User: Which surface does this antibody Fv cover on its target, a minor tail protein from an unclassified Caudoviricetes phage, or possibly one domain of it?

Target sequence: MNYTQDSTDQYMRDILVEELTPDAADNALTALSTLTSLYPGVFPSNRTFVRPHHDPTASGPSGVRFVVYGDEGVLRSIYLPGTDLRNVAHAIEAVSLWASVWILDSAA

Starting antibody: VH: EVQLVESGGGLVQPGGSLRLSCAASGFSIRNYDMHWVRQAPGKGLEWVAYIPIPAGLTDYADSVKGRFTISADTSKNTAYLQMNSLRAEDTAVYYCAREFYSDDGVDEDGLGYWGQGTLVTVSS VL: DIQMTQSPSSLSASVGDRVTITCRASQDISSYLAWYQQKPGKAPKLLIYSASTLQSGVPSRFSGSGSGTDFTLTISSLQPEDFATYYCQQDYKTRLTFGQGTKVEIK

Structure prediction before any mutation:
């Protein structure tokens, strides 16, 4: 039996493209994959997700929220605005900064 | 405009069952975590259950675990609370709620959106 | 579960008074604390999140402070429409818990 991440990523992509451009959705998924690859103990791929989020009072494009369902019911998330999703390097940089704070909390 | 509308409350005998619905509009429930919170007459707020969509990692208050089941039908944009083996102490107004997220927040920002509630009365 | 202890359970005050309600968590919850106002027959309304940030549309006479285990809601000049019950709630963990509530009555 082969277990793959492709079907989970396709499900998230299908959700993301309902509110984001295809490029923004792909950049968000690349940032997610980078996060779970660099820090799989803190951000396991089966408990770390990205989903669209739009602040109706904001004047920019829709963004995303990265969410991790951690141990003992601790939930953490971060919002990335749509402007950070226009460039995959910005998306990776933003999520990596958030991950570094989270990793310090988890190590304590 | 975000709106949540609960339905399905009523009078039921102890040991009976009810299914509550929470119809959402203005957002897709598959993108947000949904909660049920109840309030017994003259009492405070008690969290009941939560469903993280799409993660599927449901959780329940100890007082209802094993008797209540939270679920969602994303095609109907509706969350549900199936309540079995009802007891007198389950009598309450049941609210559904969604978390509010600020656009610069790092974490959850409280329950920003609530329905008006549906009354469940369990009496013999 | 994280227990939230709120005090006082009720108070009476005059219009214009400064009102203070406290909330204590059974463990360090950082700033993951919200305050709600509930009027009779209505759903709760989020006033403050992240311990001190006012929700949009909430009058500036409301303020929140604290971190760790001890938190305070303050109404700087009580108004007649502030008759309500106030709840604190931790969102540090997904198993949310609420304080017992503080009923504020206007003399």
């Amino acid at each position: 039996m082969n277990y793959t991440q492709d079907s989970t990523d396709q499900y998230m992509r299908d959700i993301l493209v309902e509110e984001l451009t295809p490029d923004a959705a792909d950049n968000a998924l690349t940032a997610l994959s980078t996060l779970t690859s660099l820090y799989p103990g803190v951000f396991p791929s089966n408990r770390t997700f990205v989903r669209p989020h739009h602040d109706p009072t904001a004047s920019g494009p829709s963004g995303v929220r990265f969410v991790v369902y951690g141990d003992e019911g601790v939930l953490r998330s971060i919002y990335l605005p749509g402007t950070d999703l226009r460039n995959v390097a910005h998306a990776i940089e933003a999520v990596s900064l958030w991950a570094s704070v989270w990793i310090l909390d988890s190590a304590a | 405009e975000v709106q949540l509308v609960e339905s399905g409350g009523g009078l039921v005998q102890p040991g009976g069952s009810l299914r509550l619905s929470c119809a959402a509009s203005g957002f897709s429930i598959r993108n947000y975590d949904m909660h049920w919170v109840r309030q017994a007459p003259g009492k405070g707020l008690e969290w009941v259950a939560y469903i993280p969509i799409p993660a599927g990692l449901t959780d329940y208050a100890d007082s209802v675990k094993g008797r209540f089941t939270i679920s969602a039908d994303t095609s109907k944009n509706t969350a549900y609370l199936q309540m079995n083996s009802l007891r007198a102490e389950d009598t309450a107004v049941y609210y559904c709620a969604r978390e509010f997220y600020s656009d610069d927040g790092v974490d959850e920002d409280g329950l920003g959106y609530w329905g008006q509630g549906t009354l469940v009365t369990v009496s013999s | 579960d994280i227990q939230m202890t709120q005090s006082p359970s009720s108070l009476s005050a005059s219009v214009g008074d400064r009102v203070t309600i406290t909330c204590r968590a059974s463990q360090d919850i950082s700033s993951y604390l919200a305050w709600y106002q509930q009027k009779p027959g209505k759903a709760p309304k989020l006033l403050i999140y992240s311990a001190s940030t006012l929700q949009s549309g909430v009058p500036s006479r409301f303020s929140g402070s604290g971190s760790g285990t001890d938190f305070t809601l303050t109404i700087s000049s009580l108004q007649p429409e502030d008759f309500a019950t106030y709840y604190c709630q931790q969102d540090y963990k997904t198993r949310l818990t609420f304080g017992q509530g503080t009923k504020v009555e206007i003399k």

Advisor: It lies across a set of strands and reaches the neighbouring loops and a helix. All structures and binding effects here are computed, and none are measured. Numbering runs sequentially along each chain. Antibody residues carry HC or LC, for heavy or light chain, and unprefixed residues are the target's.

The surface mixes aromatic F49 and Y69 with basic R51, R65 and R76. The heavy chain covers most of it, while the light chain meets the stretch from E72 to R76.

User: The first step is HC I53→L with HC E108→N. What happens?

Advisor: Predicted affinity rises, so this becomes the working design. HC E108 has no lasting contact, whereas the asparagine in CDR-H3 rests against target L75 and hydrogen-bonds to its backbone. LC Y92 also gains a backbone bond to L75. These gains plausibly outweigh losing the LC K93 salt bridge to E72 and the backbone bond from HC position 53 to R51, though neither mutation is tested alone.

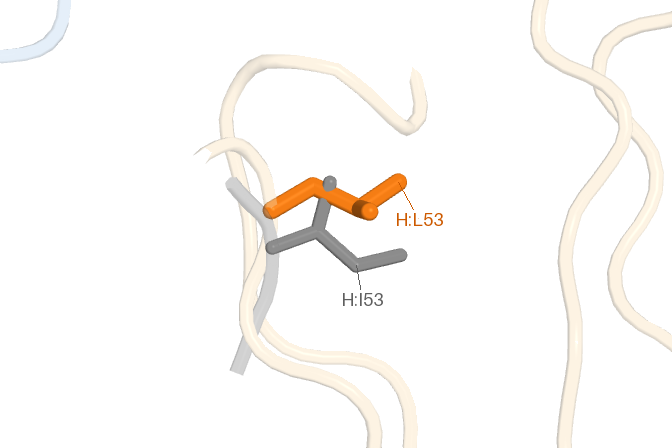
HC I53→L has no target residue close enough to draw; close-ups show old side chains in gray, new ones in orange and target residues in blue. Each close-up shows one of several predicted models, with close polar atoms joined by dashes; a bond that most other predictions lack is treated as absent in the text.

User: And adding HC Y50→W, HC P54→D and HC F100→Y?

Advisor: Predicted affinity rises, and all three join the working design. In CDR-H2, the broader tryptophan ring lies against target Y69, which the tyrosine only grazes. The aspartate replaces a marginal proline contact, sitting against F49 and forming a salt bridge with R51. Either could help. HC position 100 stays clear of the target with either ring.

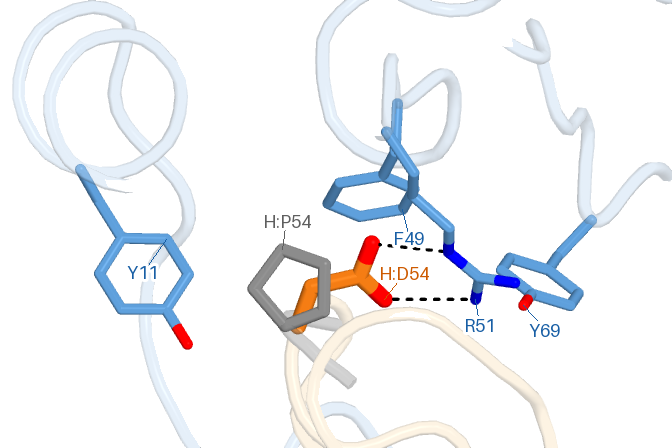
HC P54→D is shown with target Y11, F49, R51 and Y69.

User: What about HC T58→G with HC G105→P?

Advisor: Predicted affinity falls, and the working design stands. The contacts don't explain it: HC position 58 makes no lasting contact either way, and the proline improves on glycine's faint touch with target W98. Both mutations alter backbone flexibility, which may be the cost.

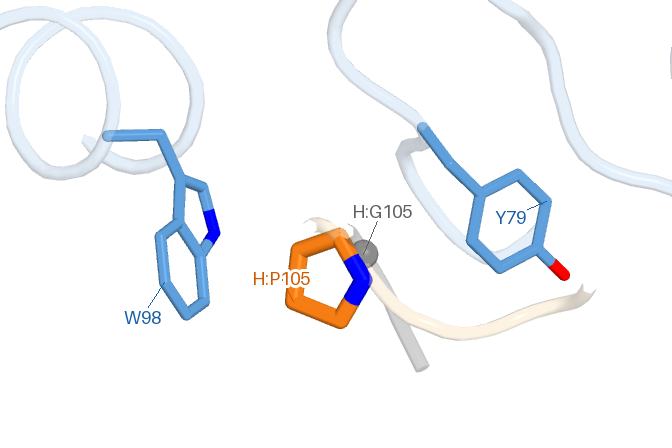
HC G105→P is shown with target Y79 and W98.

User: How do HC Y101→W and LC K93→D fare?

Advisor: They lower predicted affinity and are left out. The tryptophan keeps the tyrosine's contacts with target H53 and R65 and adds R51 and V67. The aspartate, however, loses the lysine's hold on G73, V74 and the E72 backbone, and LC T94 leaves L75. An acid near acidic E72 is the likelier liability.

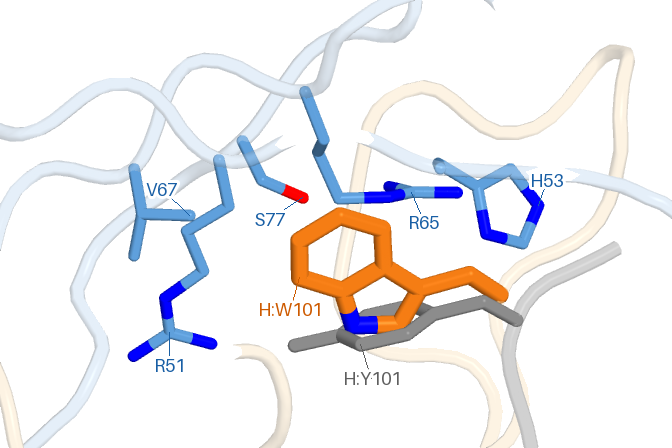
HC Y101→W is shown with target R51, H53, R65, V67 and S77.

User: Next is HC Y32→E with HC N108→L.

Advisor: Predicted affinity falls steeply, so neither is kept. HC Y32 in CDR-H1 rests on target H53 and hydrogen-bonds to it; glutamate does neither, and HC Y101 loses H53 too. Leucine still touches L75, but its nonpolar side chain cannot make the asparagine's hydrogen bonds to the L75 backbone and S77. Damage at both sites probably contributes.

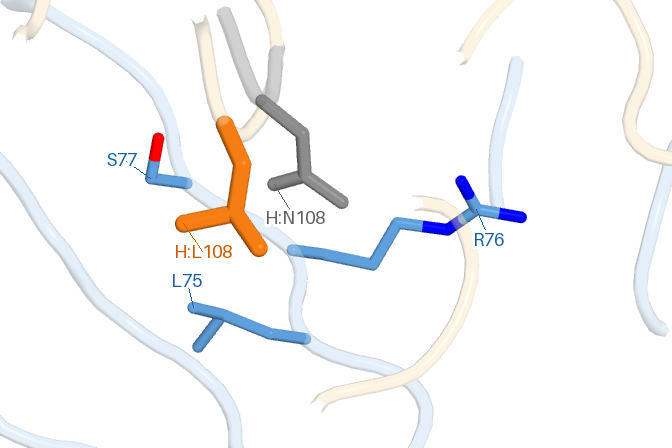
HC N108→L is shown with target L75, R76 and S77.

User: What if HC D54→P and HC N108→E restore those starting residues?

Advisor: There is a large fall in predicted affinity, and the working design is unchanged. The variant has no reliable placement, so its contacts cannot be read. It gives up the aspartate that pairs with target R51 and the asparagine that bonds to L75 and S77. The starting antibody docks without them, so their effect seems to depend on the surrounding sequence.

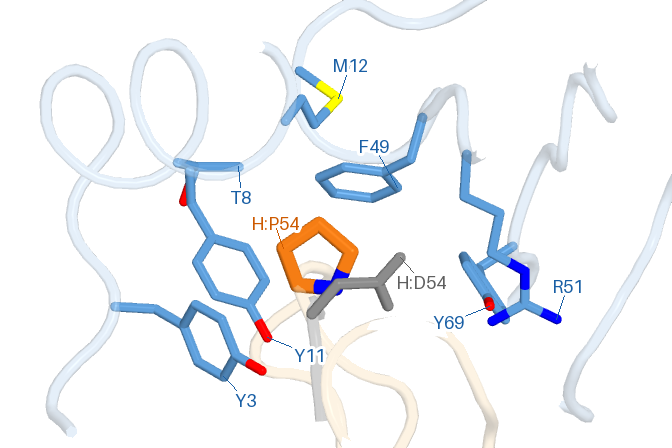
HC D54→P is shown with nearby target residues including Y11, F49, R51 and Y69.

User: And HC L53→R, HC G56→N and LC Y92→H together?

Advisor: Predicted affinity falls sharply, and the set is discarded. The complex is too uncertain to interpret. Beforehand, HC L53 and HC G56 only brush the target, while LC Y92 touches V74 and bonds to the L75 backbone. Arginine near target R51 could be repelled, but no single mutation can be blamed.

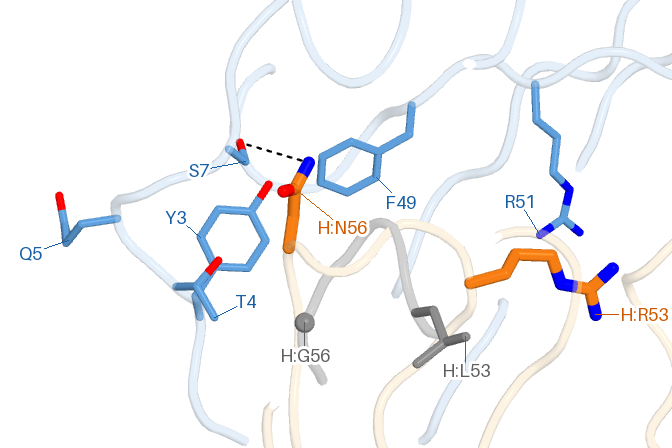
HC G56→N and HC L53→R are shown with target residues including Y3, F49 and R51.

User: What comes of HC A55→S with HC N108→S?

Advisor: Predicted affinity falls, so the pair is dropped. Serine at HC position 55 keeps alanine's contacts with target F49 and Y69. At HC position 108 it loses both L75 and S77, perhaps because it is too short to reach. A new salt bridge from HC E99 to R51 apparently does not compensate.

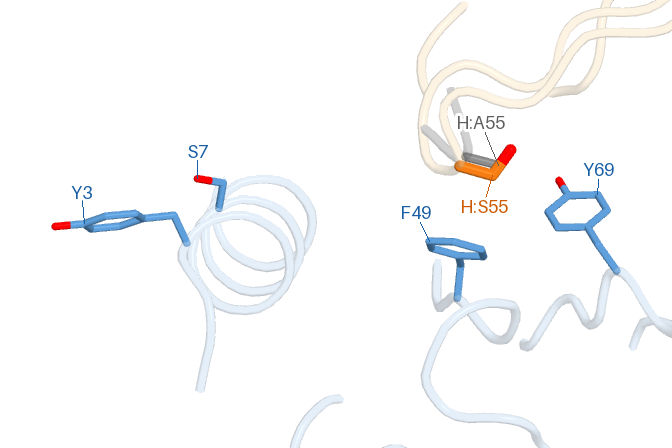
HC A55→S is shown with target Y3, S7, F49 and Y69.

User: Now HC G56→N with HC D103→T?

Advisor: With these, predicted affinity rises, giving a new working design. HC D103 in CDR-H3 sits against target D55, acid beside acid. Neutral threonine keeps that contact and also meets Y79, so relief of repulsion is a reasonable explanation. HC N56 makes no lasting contact, though an indirect effect is possible.

The antibody also repositions. HC L53 settles against F49 as HC A55 leaves it. R51 trades its salt bridges to HC D33 and HC D54 for a backbone bond with HC R30 and contact with HC N31.

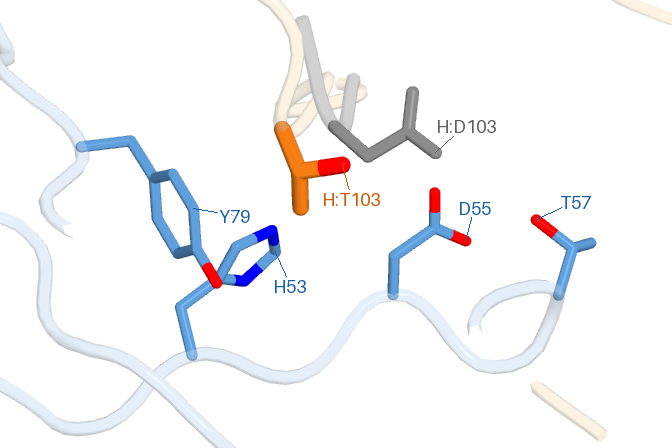
HC D103→T is shown with target H53, D55, T57 and Y79.

User: From there, what do HC Y101→L and LC K93→A do?

Advisor: Predicted affinity falls, and neither carries forward. Leucine still contacts target H53 and R65 but loses tyrosine's hydrogen bond to R65. Alanine gives up lysine's salt bridge and backbone bond to E72, along with most of its contact with G73 and V74. The antibody shifts as well, restoring the R51 salt bridges without a net benefit.

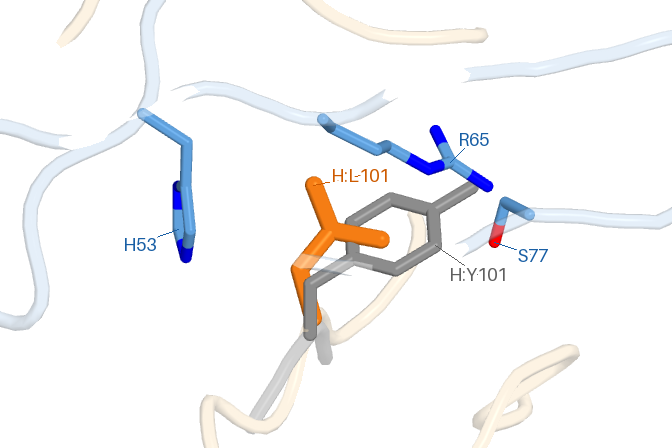
HC Y101→L is shown with target H53, R65 and S77.

User: How about HC Y32→G with LC Y32→D?

Advisor: The fall in predicted affinity is large, and both tyrosines stay. Each offers a ring to lean on and a hydrogen bond, HC Y32 to target H53 and LC Y32 to R76. Glycine has no side chain to reach H53. Aspartate makes no lasting contact despite R76's opposite charge, suggesting that reach and shape matter there. The shifted antibody also loses HC L53's contacts with F49 and R51.

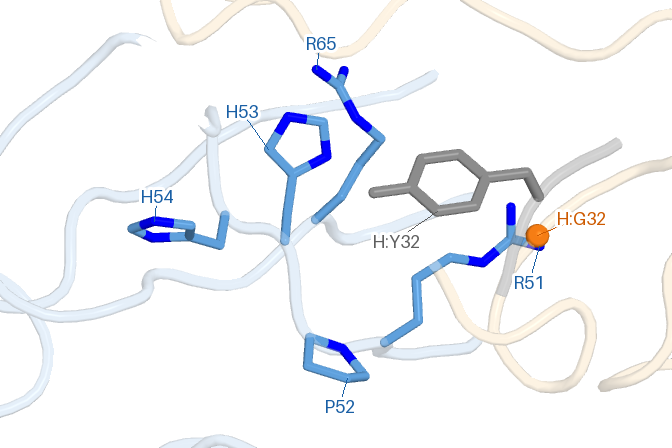
HC Y32→G is shown with target R51, P52, H53, H54 and R65.

User: And HC D33→F with HC L53→F?

Advisor: Predicted affinity falls, leaving the working design as it is. The ring at HC position 33 finds target V67 and L75, and the one at HC position 53 retains F49, R51 and V67. Yet both positions lose their contact and hydrogen bond with Y69, and HC N108 no longer rests on L75. The added bulk seems a poor trade for the fit around Y69.

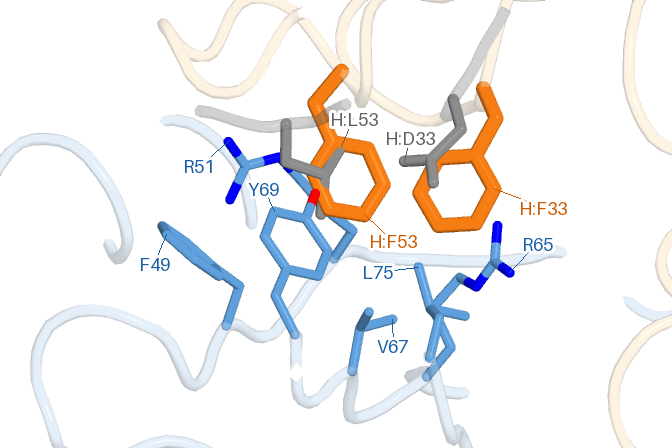
HC L53→F and HC D33→F are shown with target F49, R51, R65, V67, Y69 and L75.

User: What follows from HC S102→M, HC D107→S and HC N108→T?

Advisor: Predicted affinity falls a long way, and none is retained. Methionine reaches target P56, where serine only skims Y79. But HC position 107 loses its backbone bond to S77, HC position 108 loses L75, and the antibody moves. Serine still has the backbone atoms for that bond, so the loop probably sits differently against the strand.

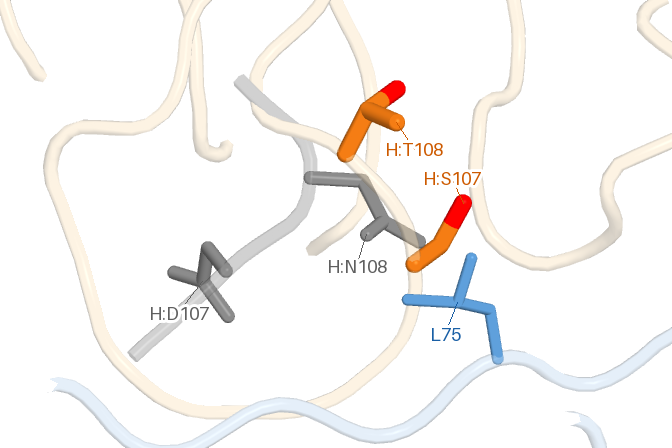
HC D107→S and HC N108→T are shown with target L75, with the old antibody laid onto the new pose.

User: What about HC T103→L with LC Y92→W?

Advisor: This pair lowers predicted affinity and is set aside. Local contacts don't show why: leucine keeps target D55 and Y79, while tryptophan keeps V74 and adds R76 and a backbone bond to L75. The cost may lie in the accompanying shift, which takes HC R30 and HC N31 off R51 and loosens HC D33 against Y69.

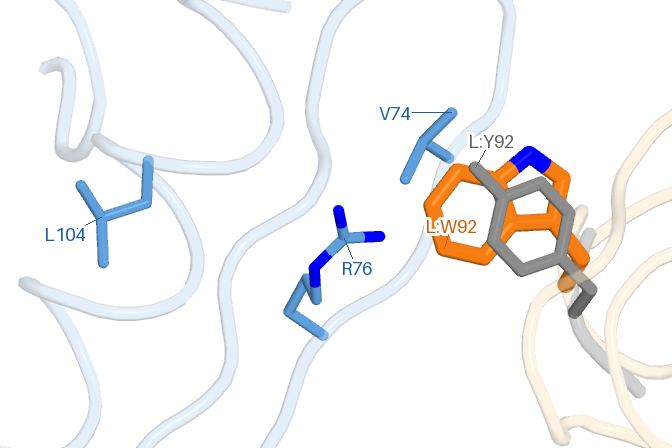
LC Y92→W is shown with target V74, R76 and L104.

User: And HC L53→M with HC T103→R?

Advisor: Predicted affinity falls, so the working design holds. Leucine nestles among target F49, R51, V67 and Y69, whereas the more flexible methionine merely brushes Y11. Arginine might be expected to pair with D55, but it makes only glancing contact and loses threonine's close fit with D55 and Y79. Either loss could account for the result.

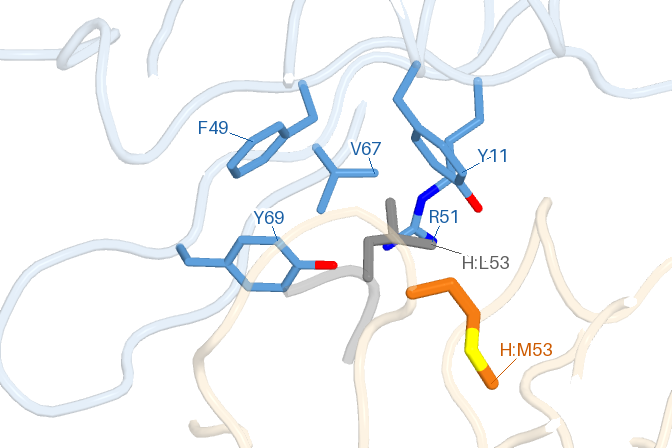
HC L53→M is shown with target Y11, F49, R51, V67 and Y69.

User: What do HC R30→F and HC P52→Y give?

Advisor: They bring a steep fall in predicted affinity and are not kept. Phenylalanine preserves the contact with target I15 but loses the salt bridge to E18 and the backbone bond to R51. Tyrosine gives up proline's seat on Y69. HC D33 also loses Y69 and HC L53 loses F49, suggesting wider disruption around CDR-H2.

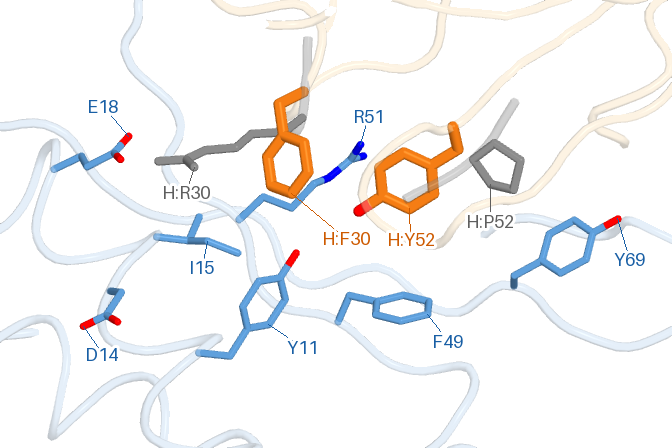
HC R30→F and HC P52→Y are shown with target residues including I15, E18, F49, R51 and Y69.

User: Which design is best overall?

Advisor: It is the working design from step nine, with a confidently modelled interface and predicted affinity far above the start. It carries HC Y50→W, HC I53→L, HC P54→D, HC G56→N, HC F100→Y, HC D103→T and HC E108→N, with the light chain unchanged.

Final sequence: VH: EVQLVESGGGLVQPGGSLRLSCAASGFSIRNYDMHWVRQAPGKGLEWVAWIPLDANLTDYADSVKGRFTISADTSKNTAYLQMNSLRAEDTAVYYCAREYYSTDGVDNDGLGYWGQGTLVTVSS VL: DIQMTQSPSSLSASVGDRVTITCRASQDISSYLAWYQQKPGKAPKLLIYSASTLQSGVPSRFSGSGSGTDFTLTISSLQPEDFATYYCQQDYKTRLTFGQGTKVEIK

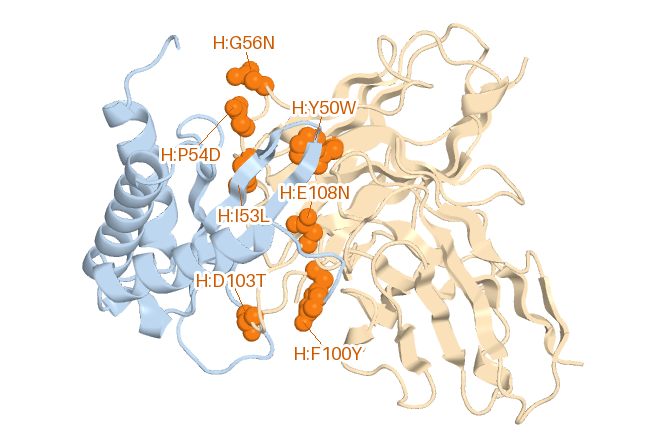
The final complex shows the target in pale blue, the antibody in pale orange and side chains that differ from the start as orange spheres.

User: So what does this target want from a binder?

Advisor: The mutations come in groups, so individual preferences are inferences. Around target F49 and Y69, the predictions favor a close nonpolar fit from HC W50, HC P52 and HC L53, with HC D33 hydrogen-bonding to Y69. They favor tyrosines that both lean on and bond to their partners: HC Y32 at H53, HC Y101 at R65 and LC Y32 at R76.

Along target L75 to S77, they favor the amide of HC N108 and the backbone pairing of HC D107. They also favor long basic side chains facing the glutamates, HC R30 at E18 and LC K93 at E72, and a small neutral residue such as HC T103 beside D55.

The predictions weigh against acids next to D55 or E72, bulky rings at HC positions 33, 52 and 53, and replacing the tyrosines or HC N108. Extra contacts, including salt bridges to R51, do not reliably raise predicted affinity when they come at the expense of this fit.